The target is a response regulator from Chloroflexales.

Target sequence: MASVLIVEDDWMHRDFLVRLLQIKGYEVRVAVSGEDAISDIGHHMPDAVVLDMGLPGISGYQVAHMIRTGAETNQIPIIALTAFALSEDYDRAMKAGCNAFETKPVDLDALHAKLQSLIAQRSASIS

Starting minibinder: MNAFHRLIVSFMRGIIDRILTSLAAHAATATDEQRRAYARRVRTYLKAFFRNLMNYLRGDPQAGEAKRILRELFRDAKAEIEGYMR

The predicted pose of the binder on its target:
Amino acid sequence: MASVLIVEDDWMHRDFLVRLLQIKGYEVRVAVSGEDAISDIGHHMPDAVVLDMGLPGISGYQVAHMIRTGAETNQIPIIALTAFALSEDYDRAMKAGCNAFETKPVDLDALHAKLQSLIAQRSASIS
Amino acid sequence: MNAFHRLIVSFMRGIIDRILTSLAAHAATATDEQRRAYARRVRTYLKAFFRNLMNYLRGDPQAGEAKRILRELFRDAKAEIEGYMR
């Protein structure tokens, strides 16, 4: 059972994501801020992170960067979430170290497909 | 309905309950424009959640009753939310 950390400050989007990913059989953890996300990852690494770019406080871009600079965390798959689907949002997310990008509200099939692919790629690289 | 279909329907009921509670609480202190804007956001969210659940069930030949219930829940909740847009 793959584990996913959802980083989302908005209760509605967070509840949406948790329930949809549970339907697909993921073990889901949540962080309501970038600070909480970094703390959670340091305590127990997830198989992937679904990361809202528009977090208050430390941004999703900063969180992605911090994950990529950690010696044990730098390969964790990250899917960026944004309210906007502009090309510069995509470029900025990828530059920060995200592996993929989705717009809110998410399509579960699209999100699941990306999670499956990225987790499988990481597992193959580690073995 | 099997246990899994009952779970899916319960997710929809739960989201609707939380949405309507949140909407009523927000409306108690909001300006008219704030109330309408929040109701529009909530409707967008509910529609997306409903669409995802229906898509998940689309290939299940035994999900007919669950789909019917989901459509009814969505229709009723959407109408209630739209009452906040007037």

All structures here were modeled, and every effect on binding is a prediction drawn from them, not a measurement.

The first trial made the change Ala48→Ile in the binder's second helix, where alanine lay against the target's Phe16 and Pro105. For the binder carrying it, predicted association with the target was disfavored relative to the starting design, which was kept. The variant could not be placed reliably on the target. A branched side chain may have been too bulky for the space.

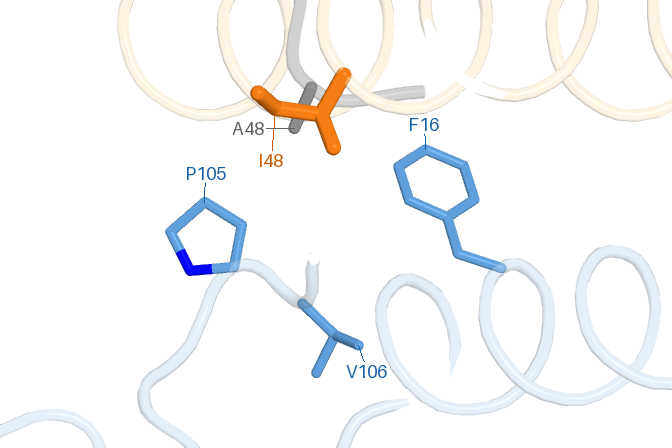
Ala48→Ile, with the old side chain in gray, the new one in orange and the target's Phe16, Pro105 and Val106 in blue. Dashes in these pictures mark polar contacts in a single prediction; the text goes by what most predictions agree on, which may be fewer bonds.

Trial 2 made Tyr56→Leu near the end of the second helix, where tyrosine touched the target's Ile23 and Lys24. With this change, predicted affinity rose sharply, and the variant became the best design so far. Leucine stayed against Ile23 and traded Lys24 for the target's Leu108. A compact aliphatic side chain probably suited this nonpolar patch better than a long ring with a polar tip.

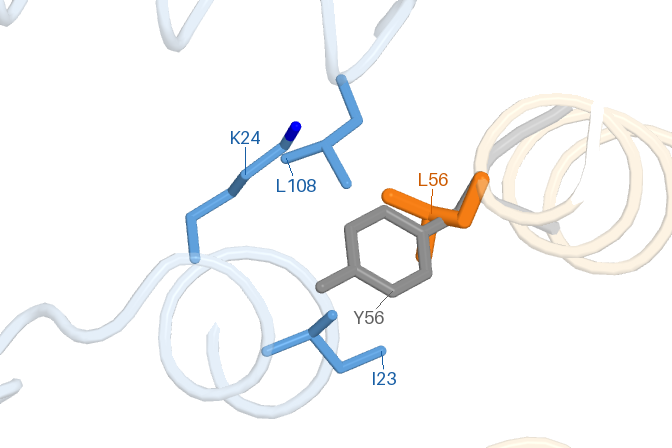
Tyr56→Leu beside the target's Ile23, Lys24 and Leu108.

Trial 3 tested Tyr45→Gln in the second helix, replacing a ring that rested on the target's Met12, His13 and Phe16. The variant's computed affinity, set against the best design so far, came out far behind, so tyrosine stayed. Glutamine reached the same residues, which suggests that a polar amide was a poor substitute for a broad nonpolar surface there.

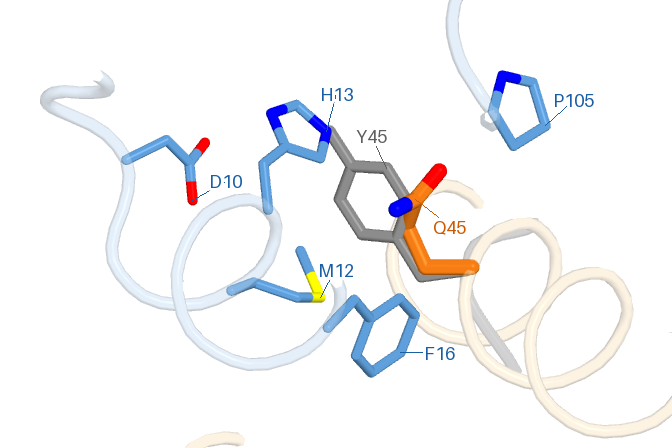
Tyr45→Gln among the target's Met12, His13, Phe16 and Pro105.

Trial 4 made Arg18→Leu in the first helix. Arginine lay against the target's Trp11 and formed a salt bridge with Asp15, though it also sat near the like charge of the target's Arg19. With leucine installed, the design was predicted to be a much inferior binder and was set aside. No dependable bound arrangement emerged, leaving the cause uncertain. Leucine may have given up the charge pair without fitting well enough to compensate.

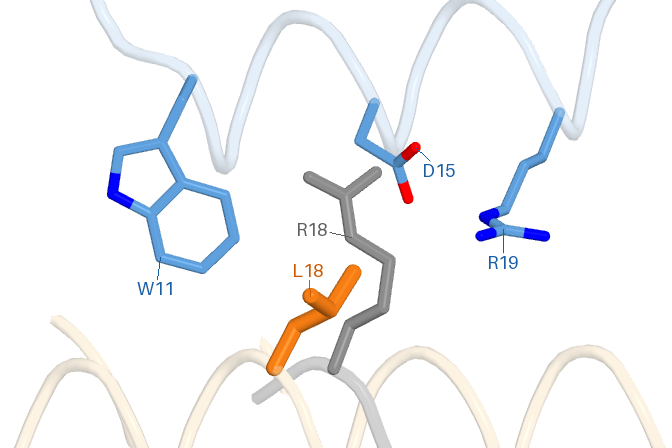
Arg18→Leu near the target's Trp11, Asp15 and Arg19.

In trial 5, Tyr38→Val replaced a second-helix residue that touched the target's Met12. For this binder, modeled association was disfavored relative to the best design so far, and the change was dropped. Valine made no consistent contact with the target, probably because it was too short to span the gap.

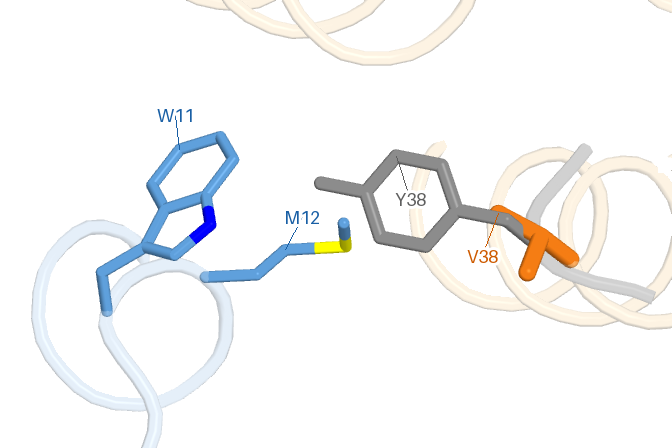
Tyr38→Val with the target's Trp11 and Met12.

Trial 6 made Phe49→Asn in the second helix, where the ring sat against the target's Phe16, Arg19 and Leu20. With asparagine there, predicted affinity fell steeply, so phenylalanine was retained. The modeled complex was too uncertain to show new contacts. A small polar residue would presumably leave this largely hydrophobic surface poorly covered.

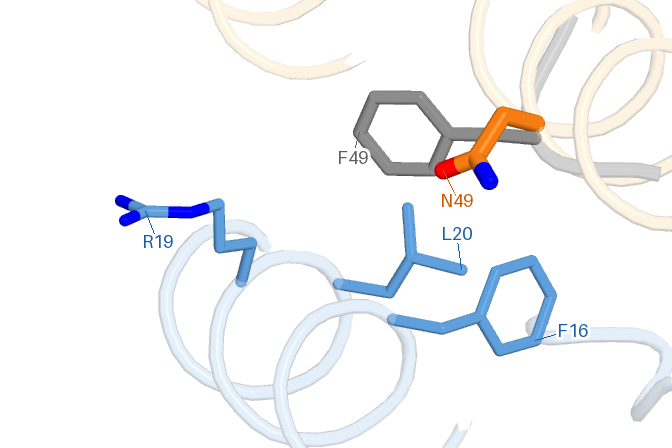
Phe49→Asn with the target's Phe16, Arg19 and Leu20.

Trial 7 tested Tyr45→Ile, again replacing the ring that lay on the target's Met12, His13 and Phe16. The variant's predicted affinity came out behind that of the best design so far, and it was not kept. Isoleucine touched Met12 and His13 but missed Phe16. Nonpolar character alone seemed insufficient, perhaps because a side chain branching so near the backbone had the wrong shape to reach across the patch.

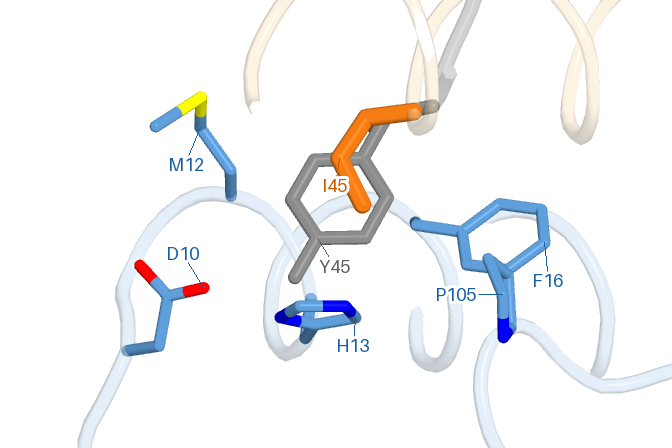
Tyr45→Ile among the target's Met12, His13, Phe16 and Pro105.

Trial 8 made Phe11→Glu in the first helix, where phenylalanine leaned on the target's Ile23. With glutamate installed, the design was predicted to be a far superior binder, and the change was carried forward alongside Leu56. Glutamate kept the Ile23 contact, lay along the target's Arg19 and formed a salt bridge with it. The gain likely came from pairing that positive charge while the side chain's carbon stem preserved some packing.

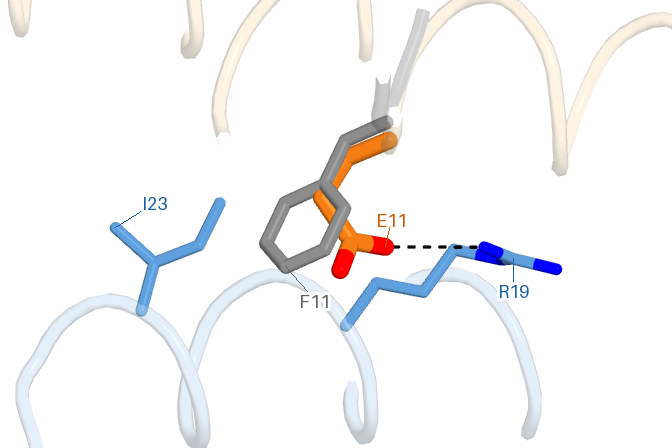
Phe11→Glu beside the target's Arg19 and Ile23.

Trial 9 made Leu56→Tyr, restoring the starting residue where leucine touched the target's Ile23 and Leu108. For this binder, computed association was strongly disfavored relative to the best design so far, so leucine stayed. Tyrosine touched the target's Leu20, Ile23, Lys24 and Leu108 and formed a hydrogen bond to the Leu20 backbone, while the binder's Arg18 gained packing against the target's Asp15. These added contacts did not explain the loss, but both trials at this position pointed to a better fit for leucine.

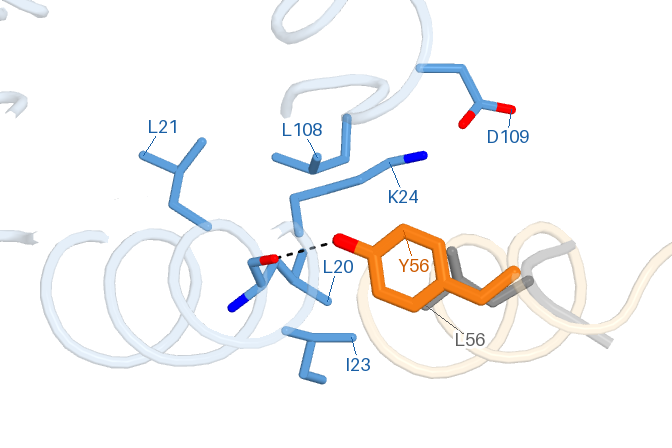
Leu56→Tyr among the target's Leu20, Ile23, Lys24 and Leu108.

In trial 10, Phe49→Met replaced the ring that met the target's Phe16, Arg19 and Leu20. With this change, affinity was expected to fall a long way, and the variant was discarded. Methionine kept Phe16 and Leu20 but lost Arg19. Elsewhere, the binder's Tyr45 gained a hydrogen bond to the target's Asp10, and the binder's Tyr38 lost one to the target's Trp11. A flexible hydrophobic chain apparently could not stand in for the broad, rigid ring.

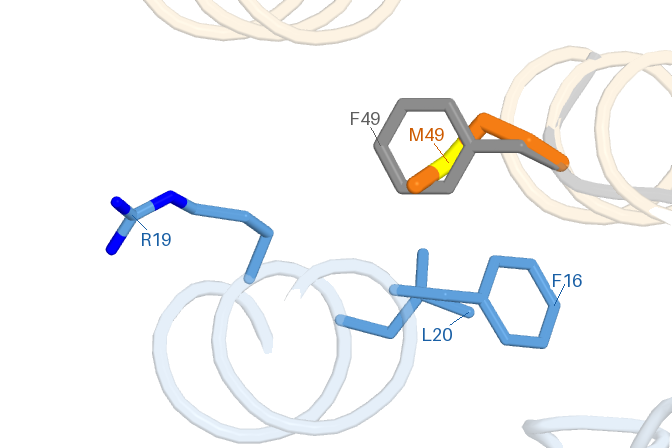
Phe49→Met with the target's Phe16, Arg19 and Leu20.

Trial 11 tested Arg18→Leu in the binder that now carried Glu11. Arginine still touched the target's Trp11, paired with Asp15 and lay close to Arg19. The variant's modeled affinity, set against the best design so far, came out far behind, so arginine remained. Leucine found no lasting contact, and the binder shifted on the target. Its Tyr38 lost the hydrogen bond to Trp11, and its Tyr45 came away from the target's His13 and Pro105. Position 18 therefore seemed to help seat this end of the interface.

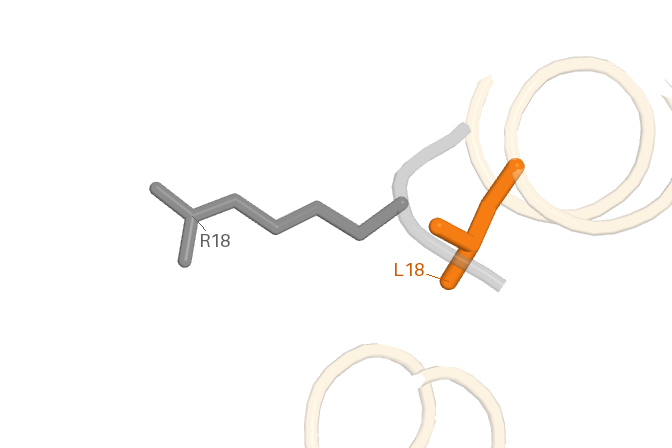
Arg18→Leu, with the earlier binder superimposed on the variant's pose and no target residue near enough to draw.

Trial 12 made Ile15→Phe in the first helix, where isoleucine touched the target's Phe16 and Arg19. With phenylalanine installed, the design was predicted to be a superior binder, and the change joined Glu11 and Leu56 in the best design so far. The ring met the same residues and may have filled the space more fully. The binder's Arg18 also settled against the target's Asp15 and was no longer close to Arg19, which may have eased charge repulsion.

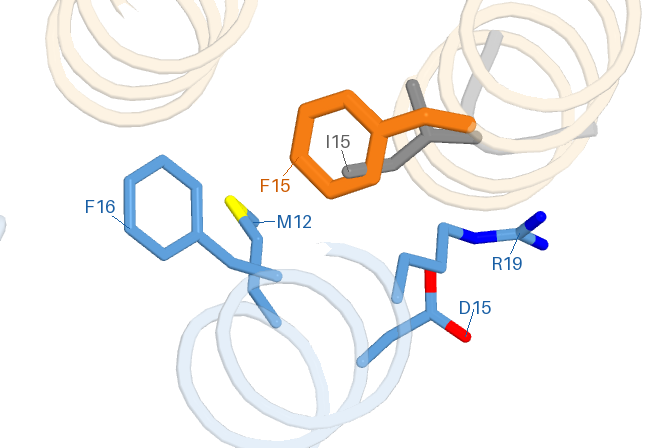
Ile15→Phe beside the target's Met12, Asp15, Phe16 and Arg19.

Trial 13 tested Ser22→Asp further along the first helix, where serine touched the target's Trp11. For the binder carrying it, predicted association was on par with the best design so far, and serine was kept. Aspartate also lay against Trp11, although the binder's Tyr38 lost its hydrogen bond to that residue. The site seemed to accept either small polar side chain, and that bond appeared dispensable.

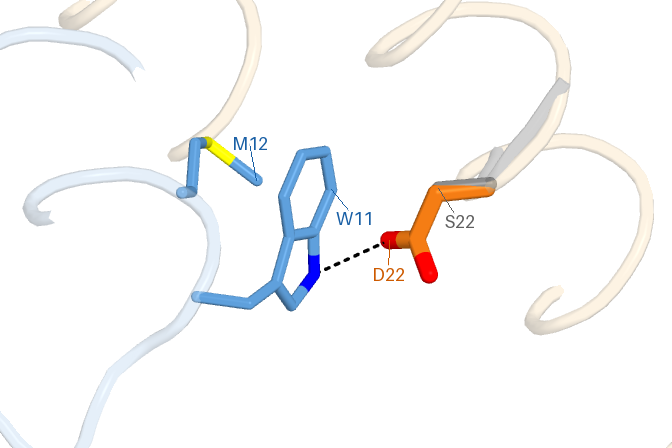
Ser22→Asp near the target's Trp11 and Met12.

Trial 14 made Arg18→Met, replacing a side chain that rested against the target's Trp11 and Asp15 and formed a salt bridge with the latter. With this change, computed affinity held about steady, and arginine stayed. Methionine lost the Asp15 interactions but kept Trp11. A long, unbranched chain reaching the tryptophan may thus have mattered more than the charge. However, leucine had been tested before the binder gained Phe15, so the two replacements were not directly comparable.

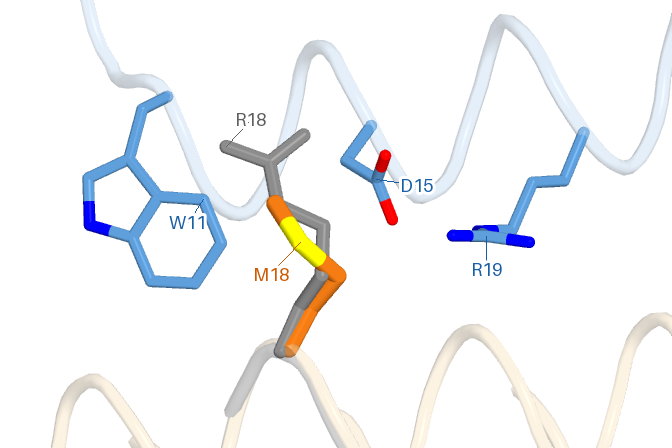
Arg18→Met near the target's Trp11, Asp15 and Arg19.

In trial 15, Tyr45→Leu replaced a ring that by then touched the target's Met12, His13, Phe16 and Pro105. The variant's predicted affinity came out roughly even with the best design so far, which was left unchanged. Leucine lost Pro105 but held the others. The binder's Glu11 and Phe15 stopped packing against the target's Arg19, its Arg18 was again near that charge, and its Tyr38 lost the hydrogen bond to Trp11, all at little apparent net cost. Taken with glutamine and isoleucine, this suggested that position 45 needed hydrophobic contact extending to Phe16, with or without a ring.

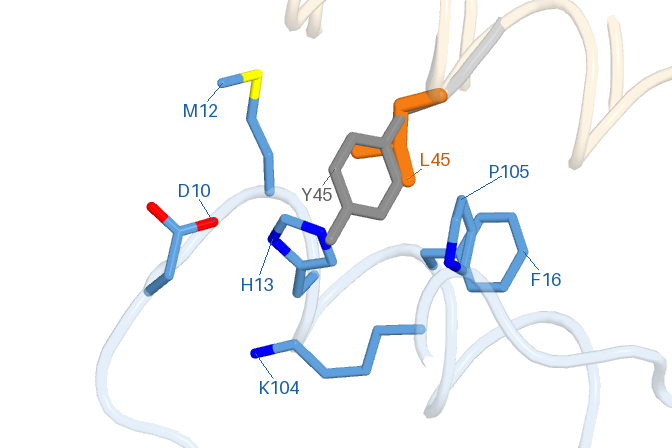
Tyr45→Leu among the target's Met12, His13, Phe16 and Pro105.

Trial 16 made Phe4→Gln near the start of the first helix, where phenylalanine lay on the target's Ile23. With glutamine installed, the design was predicted to be a roughly equivalent binder, and the change was not adopted. Glutamine only grazed Ile23. The ring probably added little because the binder's Ile8, Glu11 and Leu56 also covered that residue.

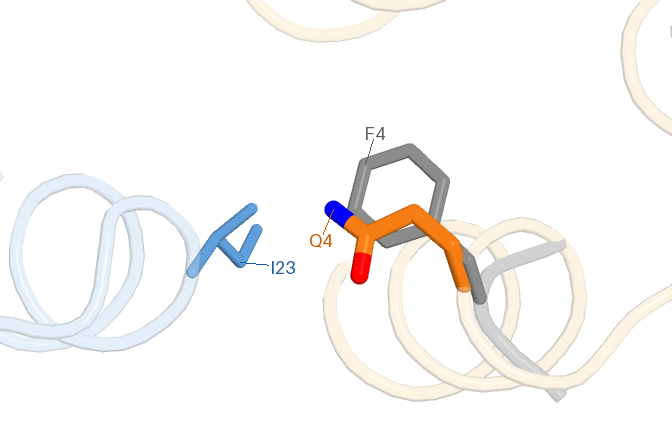
Phe4→Gln beside the target's Ile23.

Trial 17 tested Asn52→Leu in the second helix. Asparagine touched the target's Leu20 and Leu108 and formed hydrogen bonds to the backbone of Val106 and Leu108. For the binder carrying leucine, modeled association was strongly disfavored relative to the best design so far, so asparagine stayed. Leucine met the target's Phe16, Leu20 and Leu108 but could not make those bonds. The binder's Ala48 also lost contact with Pro105, and its Arg58 lost a salt bridge to the target's Asp109, although its Asn55 gained a hydrogen bond there. The amide of Asn52 probably anchored this target loop in a way that nonpolar packing could not.

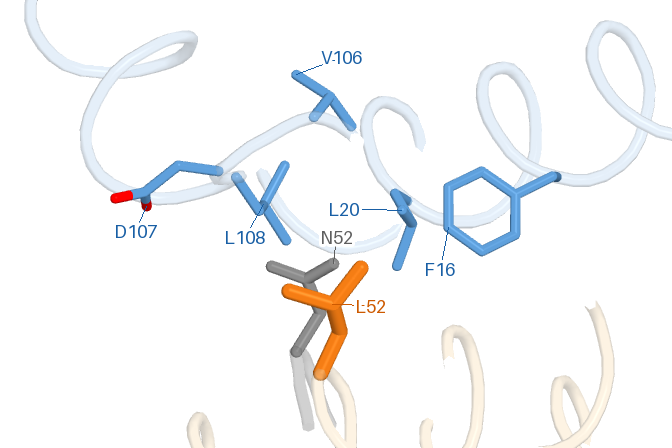
Asn52→Leu among the target's Phe16, Leu20, Val106 and Leu108.

The best design overall came from trial 12 and combined Phe11→Glu, Ile15→Phe and Tyr56→Leu. Its predicted binding was far better than that of the starting design, and its interface was modeled with confidence.

Final sequence: MNAFHRLIVSEMRGFIDRILTSLAAHAATATDEQRRAYARRVRTYLKAFFRNLMNLLRGDPQAGEAKRILRELFRDAKAEIEGYMR

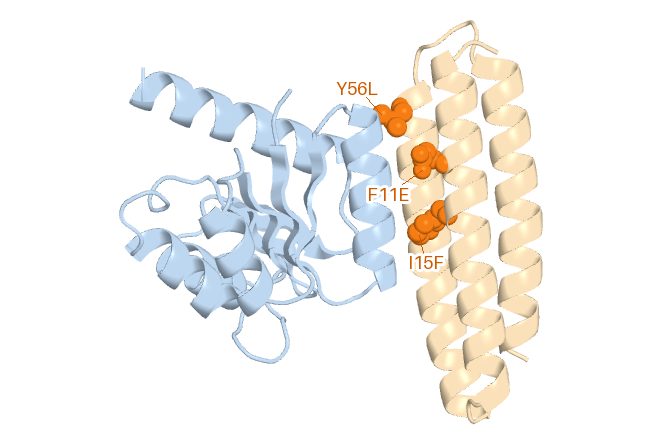
The whole final complex, with the target in pale blue, the binder in pale orange and the side chains that differ from the start as orange spheres.

Against this target, the predictions favor a binder that covers the hydrophobic surface of Phe16, Leu20, Ile23 and Leu108 with side chains of well-matched shape. On the binder, that means phenylalanine at 15 and 49, leucine at 56 and a small residue such as alanine at 48. Toward the target's Trp11 and Met12, they favor tyrosine at binder position 38, tyrosine or leucine at 45, and a long chain such as arginine or methionine at 18. The favored polar residues have specific partners: the binder's Glu11 pairs with the target's Arg19, and its Asn52 bonds to the backbone of the target's Val106 and Leu108. Binder positions 4 and 22 appear more tolerant, though each was varied only once.

The predictions argue against isoleucine at 48, tyrosine at 56, leucine at 18, a short side chain at 38, glutamine or isoleucine at 45, removing the ring at 49, and trading the hydrogen bonds at 52 for more nonpolar contact.